# Reading a Helical Binder Against a Hemerythrin-like Domain, One Replacement at a Time

## The target, the starting design and how it sits

The target is a hemerythrin-like domain-containing protein from Pseudomonadota, and its sequence may be one domain of a longer protein. The binder is a minibinder of 64 residues.

Target sequence: MLVKIIHKQHLDLRELFMQHQEFLLQGQLDEALTCLNSFNVCHQAHAELEERYLFPEFAKIERQSRWDISLYEKEHEKIASLSETISNDLFWLSEQQLTESQMRRNIIALLDKEKTFKGLTEHHEEREEEAMLKELDEKLDAKHIKQLASDIKYTWAEVMGGIKHIPTLSRQAD

Starting design: SQRIAAELQALQKKAKMLKKKIKSSSGKFDPKSTTSASIQLLQIEVQIKNIKKQLKILAKKKKK

A model of the two together, with the target as the first chain:
């Protein structure tokens, strides 16, 4: 149950990042930046959601995988730091007066950095789903899992509702 | 510039209001409602941080 619910959050975040990249490829830097900042806000909220709801439970069980909470926390910090750096680079780029050729070359360079970022986030998400969350689903009481799932779904709906003012994201809700 | 500064003020005001809400309810220590509100506050604080960085970038551009 927890694996499925968190997997949906990972897919929502991947979709936000994809929308950012679509705007970036089109040279629509202001829209790309708005999407990226929304992604950063939601990803950091997602990380905090996991740290507040799931990590205390993971600390209580007999962990079988070799990756403890400190690994997941460090990955959250690294992802937040790199995505904020990318956001600053994009904002700087959006404030430059460049030829179309210069702009395209800068977009390519940014996409290369984003490939590394996507690798980091996807590997992290796979570790959560295949190790920590799988163990929680196997070892926690079914009533407790149901309660966690309800609280997590509620919180995520609030997180995603906070970005509904972005025109491209509201279009997706259809 | 003016739009960015106005957005910062609006977000700071919203964060202040939400902090008061969390402080007034935390005396009961309800982790479910407190956790959701704290995560909403985190979202606003991340937005504020981003805008402050944008203002620093713009300030450096003006010095050129």
């Amino acid at each position: 149950m927890l694996v499925k619910i968190i997997h949906k959050q990972h897919l929502d975040l991947r979709e936000l990042f994809m929308q950012h990249q679509e705007f970036l490829l089109q040279g629509q830097l202001d829209e790309a930046l708005t999407c990226l900042n929304s992604f950063n806000v939601c990803h950091q909220a997602h990380a905090e959601l996991e740290e507040r709801y799931l990590f205390p439970e993971f600390a209580k069980i007999e962990r079988q995988s070799r990756w403890d909470i400190s690994l997941y926390e460090k990955e959250h910090e690294k992802i937040a730091s790199l995505s904020e750096t990318i956001s600053n680079d994009l904002f700087w780029l959006s404030e430059q007066q460049l030829t179309e050729s210069q702009m395209r070359r800068n977009i390519i360079a940014l996409l290369d950095k984003e490939k590394t970022f996507k690798g980091l986030t996807e590997h992290h998400e796979e570790r959560e789903e295949e190790a920590m969350l799988k163990e929680l689903d196997e070892k926690l009481d079914a009533k407790h899992i149901k309660q966690l799932a309800s609280d997590i779904k509620y919180t995520w709906a609030e997180v995603m509702g906070g970005i509904k003012h972005i025109p491209t994201l509201s279009r997706q809700a259809d | 510039s003016q739009r960015i500064a106005a957005e910062l003020q609006a977000l700071q005001k919203k964060a202040k209001m939400l902090k008061k809400k969390i402080k007034s309810s935390s005396g009961k220590f309800d982790p479910k409602s407190t956790t959701s509100a704290s995560i909403q506050l985190l979202q606003i604080e991340v937005q504020i941080k981003n805008i402050k960085k944008q203002l620093k970038i713009l300030a450096k551009k003006k010095k050129k």

Everything below, structures and outcomes alike, is computed rather than measured, with each mutant judged by its predicted interface. Whether any of these designs binds in reality is unknown.

In the predicted complex, the binder's second helix does nearly all the work. Its first helix contributes Ile4, which rests against the target's Phe91. Along the second helix, three neighborhoods are worth remembering. Near its start, binder residues Lys32, Thr35, Ser36 and Ile39 meet the target's Tyr53, Asp151, Tyr154 and Thr155. In the middle, Leu42, Gln43, Val46 and Gln47 lie along the target's Val41, Gln44, Ala45 and Glu48. Toward the end, Lys49 and Lys53 form salt bridges with the target's Glu84, while Gln54, Ile57, Leu58 and Lys61 surround Phe91 and Glu95.

The target therefore offers both greasy patches and many acidic groups. Each mutant below is compared with the baseline, meaning the best design so far, which at first is the starting design.

## Mutant 1: S38E/K53N

Following S38E/K53N, the target is predicted to be bound far better than by the starting design. Position 38 lies in the first half of helix 2, where the original serine makes only marginal contact with the target's Arg52. Glutamate forms a salt bridge with that arginine, a natural match of opposite charges. At position 53, lysine's salt bridge with the target's Glu84 gives way to a hydrogen bond from asparagine, and contact with Asn88 remains. Elsewhere, binder Ser36 gains a hydrogen bond to Glu158, while Gln43 loses its contacts with Val159.

The new charge pair at Arg52 is a plausible contributor, but the two replacements are not separated, so neither can claim the gain. Both are carried forward, and this mutant becomes the baseline.

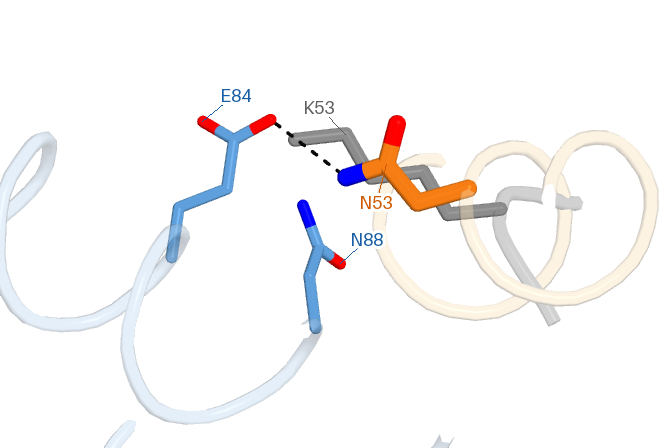
Close-up of K53N, with the old side chain in gray, the new one in orange and target residues Glu84 and Asn88 in blue. Here and below, any dashes link polar atoms that lie close in one sampled model; a bond that most other predictions lack is treated as absent in the text.

## Mutant 2: N53L/Q54V

Swapping in N53L/Q54V is predicted to leave a far weaker binder of the target. In the baseline, Asn53 hydrogen-bonds to the target's Glu84 and touches Asn88, while its neighbor Gln54 lies against Phe91. The mutant's predicted placement is too uncertain for its new contacts to be read. One likely factor is that leucine's side chain cannot hydrogen-bond to Glu84, but valine at 54 may matter as much. The baseline is unchanged.

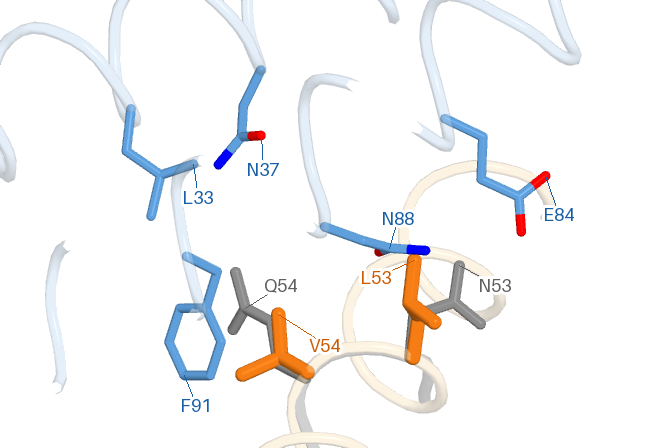
Close-up of N53L and Q54V, with the mutant laid onto the earlier design's pose near target residues Leu33, Asn37, Glu84, Asn88 and Phe91.

## Mutant 3: E38M/V46Y

Carrying E38M/V46Y, the binder is predicted to bind worse than the baseline. Methionine at 38 still touches the target's Arg52, but the salt bridge is gone. Mid-helix, tyrosine at 46 keeps valine's contacts with Val41 and Gln44 and adds both contact and a hydrogen bond with Asn40. Binder Thr35 also lets go of Arg52.

So the larger residue at 46 gains contacts while the mutant as a whole loses ground. Losing the charge pair at Arg52 may be the reason, though the pairing leaves this unproven. The baseline stays in place.

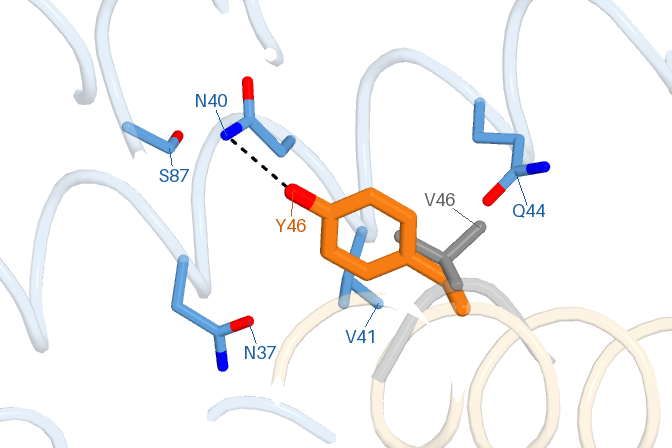
Close-up of V46Y beside target residues Asn37, Asn40, Val41, Gln44 and Ser87.

## Mutant 4: V46I/K61E

Taken as a pair, V46I/K61E appears from the predictions to be binding-neutral. Isoleucine at 46 touches the same target residues as valine did, Val41 and Gln44, as might be expected when one nonpolar side chain replaces a similar one. Near the end of the helix, the change at 61 is more drastic: lysine's salt bridge with Glu95, and its hydrogen bond to that residue's backbone, are replaced by a hydrogen bond from glutamate to Trp92.

Reversing the charge at 61 thus costs nothing visible here, although a small gain at 46 could be hiding a small loss. Neither replacement is carried forward.

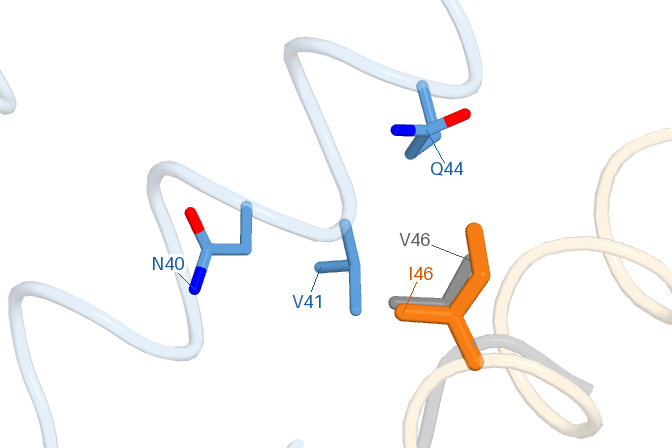
Close-up of V46I beside target residues Asn40, Val41 and Gln44.

## Mutant 5: T35A/K56A

Affinity of the binder for the target following T35A/K56A, with the baseline as reference, is predicted to be maintained. Thr35 touches the target's Arg52 and Tyr53; alanine keeps only Tyr53. Lys56 has no steady contact with the target, and neither does its alanine replacement.

The surroundings adjust. Binder Lys32 loses its salt bridge with Asp151, while Ile39 reaches Arg52, Gln40 hydrogen-bonds to Glu158 and Gln43 touches Val159. These gains may offset the losses, which would fit the level result. The baseline remains.

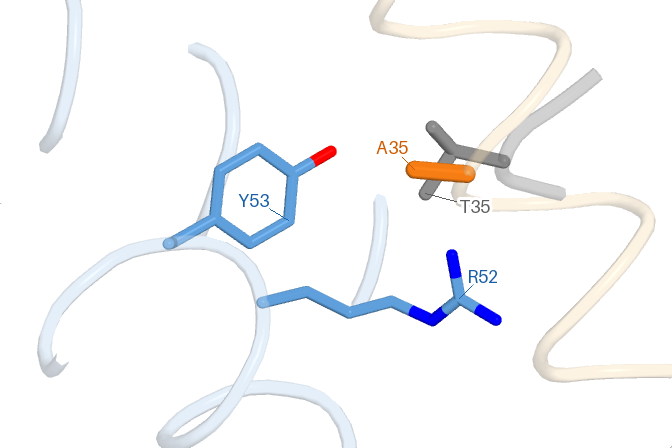
Close-up of T35A beside target residues Arg52 and Tyr53.

## Mutant 6: L42V/N53W

Under L42V/N53W, the interface with the target is predicted to become far weaker. In the baseline, Leu42 rests against the target's Gln44 and Glu48 in the middle of the helix, and Asn53 holds its hydrogen bond to Glu84. The mutant's placement cannot be read with confidence, so its contacts do not explain the drop. Tryptophan's bulk is a possible problem at a position where asparagine fits, but valine at 42 is not cleared. The baseline is kept.

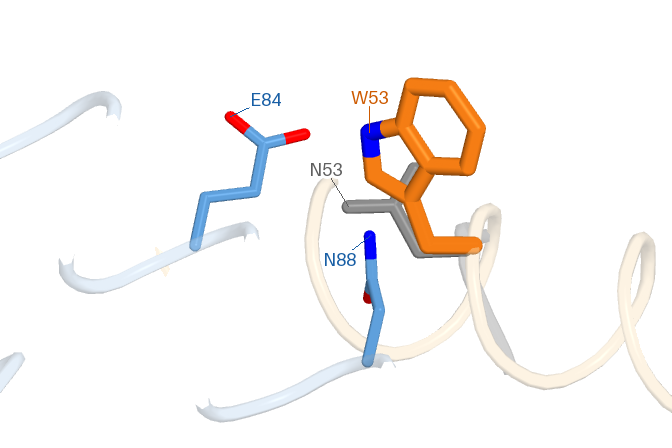
Close-up of N53W, with the mutant laid onto the earlier design's pose near target residues Glu84 and Asn88.

## Mutant 7: L42E/Q43N

Following L42E/Q43N, the target is predicted to be bound worse than by the baseline. Glutamate at 42 forms a salt bridge with the target's Arg52, but it also sits close to Glu48, which carries the same negative charge. At 43, glutamine touches Val41 and Ala45; the shorter asparagine loses Ala45, though it hydrogen-bonds to the backbone of Val41.

Ile39 picks up Arg52 and Val159, while Ser36 loses its hydrogen bond to Glu158 and Val46 loses Val41. Repulsion near Glu48 is a reasonable suspect, but the asparagine could share the blame. Neither change is kept.

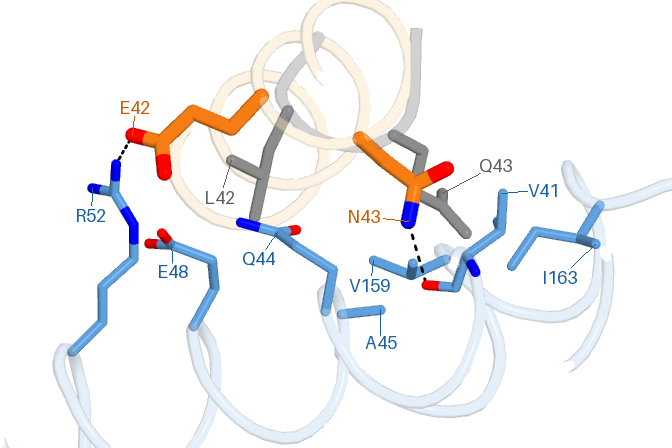
Close-up of L42E and Q43N beside target residues Val41, Gln44, Ala45, Glu48, Arg52, Val159 and Ile163.

## Mutant 8: Q43L/Q54I

Swapping in Q43L/Q54I is predicted to leave the binder far weaker against the target. The binder also settles into a different predicted pose, so contacts cannot be compared one for one. In the new pose, leucine at 43 touches the target's Val159 but no longer Val41 or Ala45. Isoleucine at 54 has lost Phe91 and makes only marginal contact with Thr34. The contacts do not reveal which replacement moves the binder. The baseline holds.

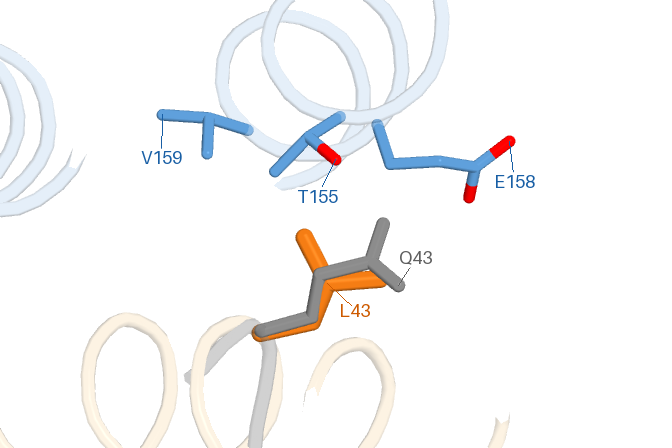
Close-up of Q43L, with the old binder laid onto the new pose near target residues Thr155, Glu158 and Val159.

## Mutant 9: L42I/Q54E

Carrying L42I/Q54E, the binder is predicted to bind far worse than the baseline. Isoleucine at 42 is as nonpolar as the leucine it replaces, but its side chain branches differently beside the target's Gln44 and Glu48. At 54, glutamate brings a negative charge to a spot where neutral glutamine lies against Phe91. That charge next to an aromatic ring is one possible cause. The predicted placement is too unsure to test the idea, and the pair is not carried forward.

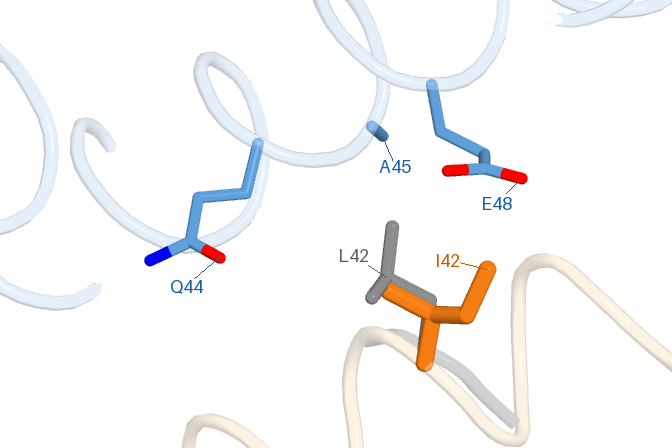
Close-up of L42I, with the mutant laid onto the earlier design's pose near target residues Gln44, Ala45 and Glu48.

## Mutant 10: I39L/L58I

Taken together, I39L/L58I appears from the predictions to be binding-neutral. Baseline Ile39 touches the target's Glu48; leucine there touches Glu48, Leu49, Arg52 and Val159. Leu58 lies against Phe91 and Glu95 near the far end of the helix, and isoleucine keeps only Phe91. Binder Ser36 exchanges its hydrogen bond with Glu158 for simple contact, while Gln40 now hydrogen-bonds to that residue's backbone.

Both replacements swap one nonpolar side chain for another of equal size, which may be why the interface tolerates them. The baseline does not change.

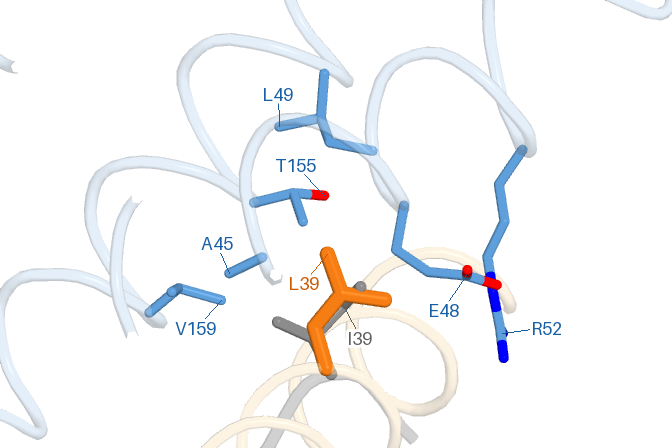
Close-up of I39L beside target residues Ala45, Glu48, Leu49, Arg52, Thr155 and Val159.

## Mutant 11: L42Y/I57W

Affinity of the binder for the target following L42Y/I57W, with the baseline as reference, is predicted to fall sharply. Leu42 touches the target's Gln44 and Glu48, and Ile57 nestles among Asn88, Phe91 and Trp92. Both replacements put a large aromatic group where a medium-sized aliphatic one sat. Crowding is a plausible explanation, but the mutant's placement is too uncertain to confirm it or to say which position suffers more. The baseline stands.

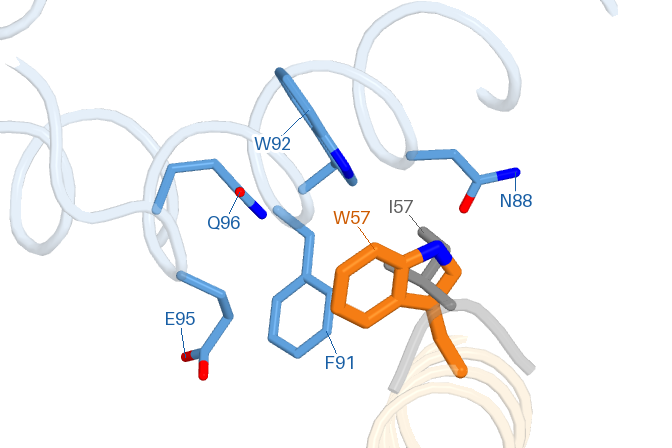
Close-up of I57W beside target residues Asn88, Phe91, Trp92, Glu95 and Gln96.

## Mutant 12: I39S/K61E

Under I39S/K61E, the interface with the target is predicted to become weaker. The pose shifts. Serine at 39 loses isoleucine's contact with the target's Glu48 and only grazes Glu158 and Val159. Glutamate at 61 gives up the salt bridge with Glu95 and instead contacts and hydrogen-bonds to Trp92. Lys32 loses Asp151 entirely, and Thr35 trades Arg52 for Thr155, while Leu42 gains Ala45.

K61E was also present in a neutral mutant, alongside V46I. That turns suspicion toward the small, polar serine at 39, without proving it. The baseline is retained.

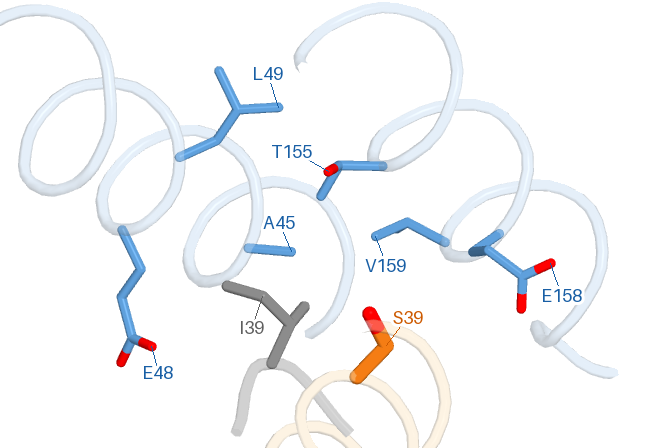
Close-up of I39S beside target residues Ala45, Glu48, Leu49, Thr155, Glu158 and Val159.

## Mutant 13: E38D/N53F

Following E38D/N53F, the target is predicted to be bound far worse than by the baseline. Aspartate keeps the negative charge that pairs with the target's Arg52, but on a shorter side chain. Phenylalanine at 53 cannot make asparagine's side-chain hydrogen bond to Glu84. That loss is a likely factor, as it could be for leucine at the same position, yet the uncertain placement leaves the shares unsettled. Neither replacement survives.

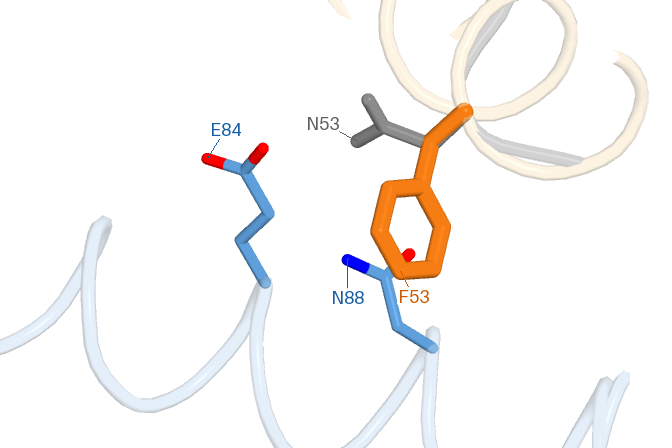
Close-up of N53F, with the mutant laid onto the earlier design's pose near target residues Glu84 and Asn88.

## Mutant 14: S36N/Q54I

Swapping in S36N/Q54I is predicted to leave a far weaker binder of the target. Ser36, near the start of helix 2, hydrogen-bonds to the target's Glu158, and Gln54 lies against Phe91. Asparagine could in principle still hydrogen-bond, and isoleucine could still offer a nonpolar surface. With no trustworthy placement for either, the contacts do not explain the result. The baseline is unaltered.

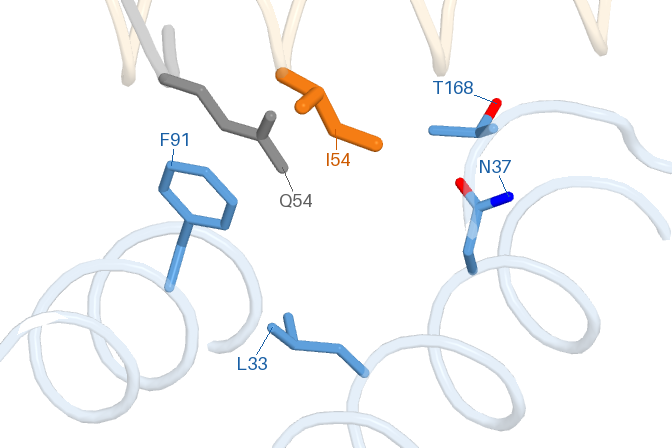
Close-up of Q54I beside target residues Leu33, Asn37, Phe91 and Thr168.

## Mutant 15: Q54V/K61R

Carrying Q54V/K61R, the binder is predicted to bind far worse than the baseline. Arginine at 61 preserves the positive charge that pairs with the target's Glu95, so charge alone gives no reason for a loss there. Valine at 54 is smaller than glutamine and lacks its polar group. That makes 54 the more natural suspect, but the placement is again too uncertain to settle the matter. The pair is dropped.

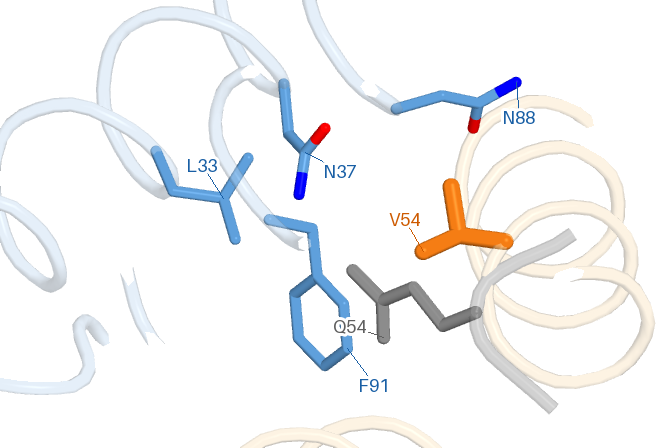
Close-up of Q54V beside target residues Leu33, Asn37, Asn88 and Phe91.

## Mutant 16: I39E/V46A

Taken together, I39E/V46A appears from the predictions to disfavor binding strongly. Glutamate at 39 leaves the target's Glu48 and lies against Val159, a nonpolar residue that offers its charge no partner. Alanine at 46 is too small to keep valine's contact with Val41 and only just meets Gln44. Lys32 also loses Asp151, and Thr35 loses Arg52. Misplaced charge and lost nonpolar surface both fit the drop, and the pair cannot rank them. The baseline remains as it was.

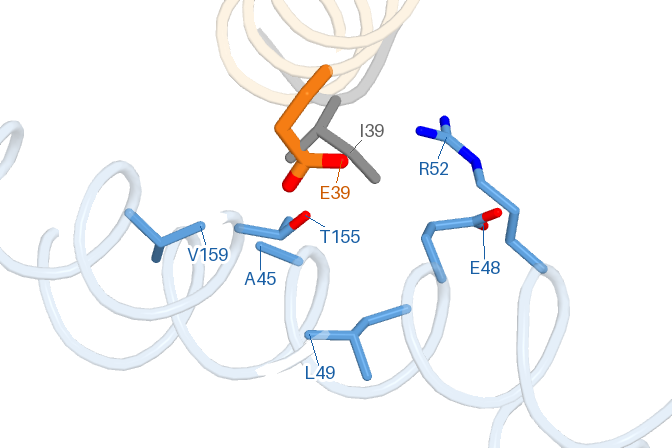
Close-up of I39E beside target residues Ala45, Glu48, Leu49, Arg52, Thr155 and Val159.

## Mutant 17: Q43M/K61M

Affinity of the binder for the target following Q43M/K61M, with the baseline as reference, is predicted to increase. Methionine at 43 keeps glutamine's contacts with the target's Val41 and Ala45 and adds Val159. At 61, methionine gives up lysine's salt bridge and hydrogen bond with Glu95, but rests against both Trp92 and Glu95.

There are costs: Lys32 loses its salt bridge with Asp151, Ser36 swaps its hydrogen bond to Glu158 for contact with Tyr154, and Gln47 leaves Val41. Gln40 gains a hydrogen bond to the backbone of Glu158. Added nonpolar contact is the likeliest reason for the improvement, though the two methionines are not separated. Both are carried forward, forming a new baseline.

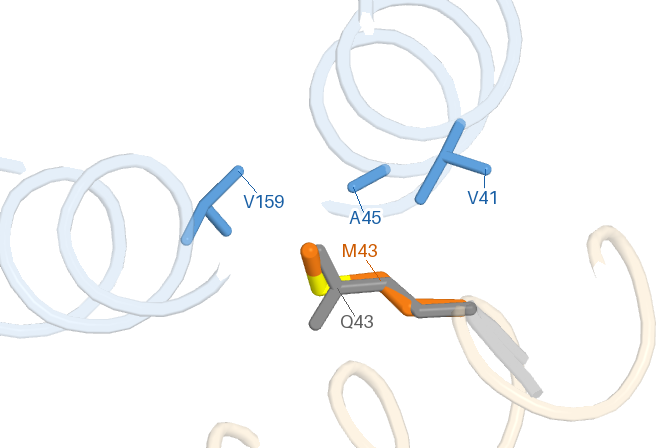
Close-up of Q43M beside target residues Val41, Ala45 and Val159.

## Mutant 18: Q47L/L58M

Under Q47L/L58M, the interface with the target is predicted to become far weaker. The comparison is now with the methionine-bearing baseline. There, Gln47 sits at the edge of the interface, at most brushing the target's Val41, while Leu58 rests against Phe91 and Glu95. Both new residues are nonpolar, yet the mutant's placement cannot be read reliably, and the contacts do not explain so large a loss. The baseline stands.

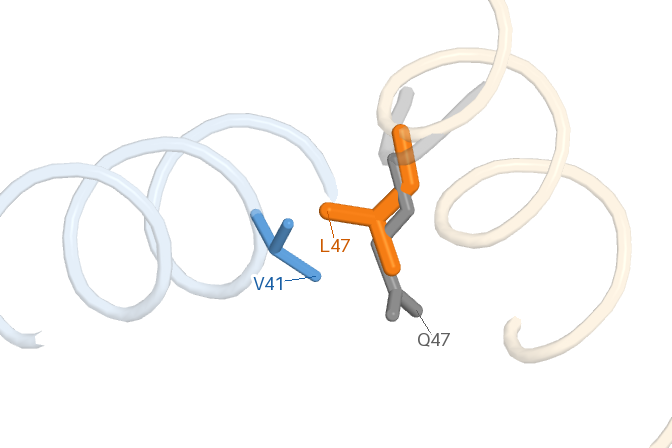
Close-up of Q47L, with the mutant laid onto the earlier design's pose near target residue Val41.

## The final design

The best design overall is the starting sequence carrying S38E/Q43M/K53N/K61M. It is predicted to bind far better than the start, and its interface is modelled with confidence.

Final design: SQRIAAELQALQKKAKMLKKKIKSSSGKFDPKSTTSAEIQLLMIEVQIKNIKNQLKILAKMKKK

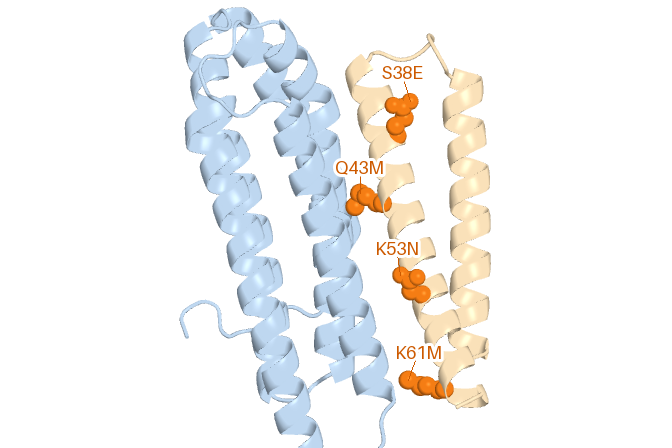
The whole final complex, with the target in pale blue, the binder in pale orange and the side chains that differ from the start shown as orange spheres.

## What this target wants from a binder

The predictions favor one long helix that matches the target's alternation of greasy and charged patches. In the middle, positions 39, 42, 43 and 46 carry the contact with Val41, Ala45, Glu48 and Val159. Position 39 favors a medium-sized aliphatic residue: leucine is tolerated beside L58I, while the mutants with serine or glutamate there do worse. Position 46 likewise accepts isoleucine, but the mutants with alanine or tyrosine lose ground. Leucine is the safest choice at 42, since every mutant that changes it falls. At 43, methionine belongs to the improved pair, whereas leucine and asparagine appear only in losing ones, so being nonpolar is not a sufficient recipe.

For charge, the predictions favor glutamate at 38 facing the target's Arg52, and lysine at 49 facing Glu84. Asparagine at 53 also serves Glu84, and every mutant with a large nonpolar residue there drops sharply.

Toward the end of the helix, Ile57 and Leu58 cover Phe91, and Gln54 is best left alone: each mutant that changes it falls far, though always with a second replacement present. Position 61 is more forgiving, with methionine in the improved pair and glutamate in a neutral one.

What to avoid, then, is negative charge near Glu48 or against nonpolar Val159, and bulky aromatics where aliphatic residues already fit. Because the replacements came in pairs, these are leanings to test one position at a time, not settled rules.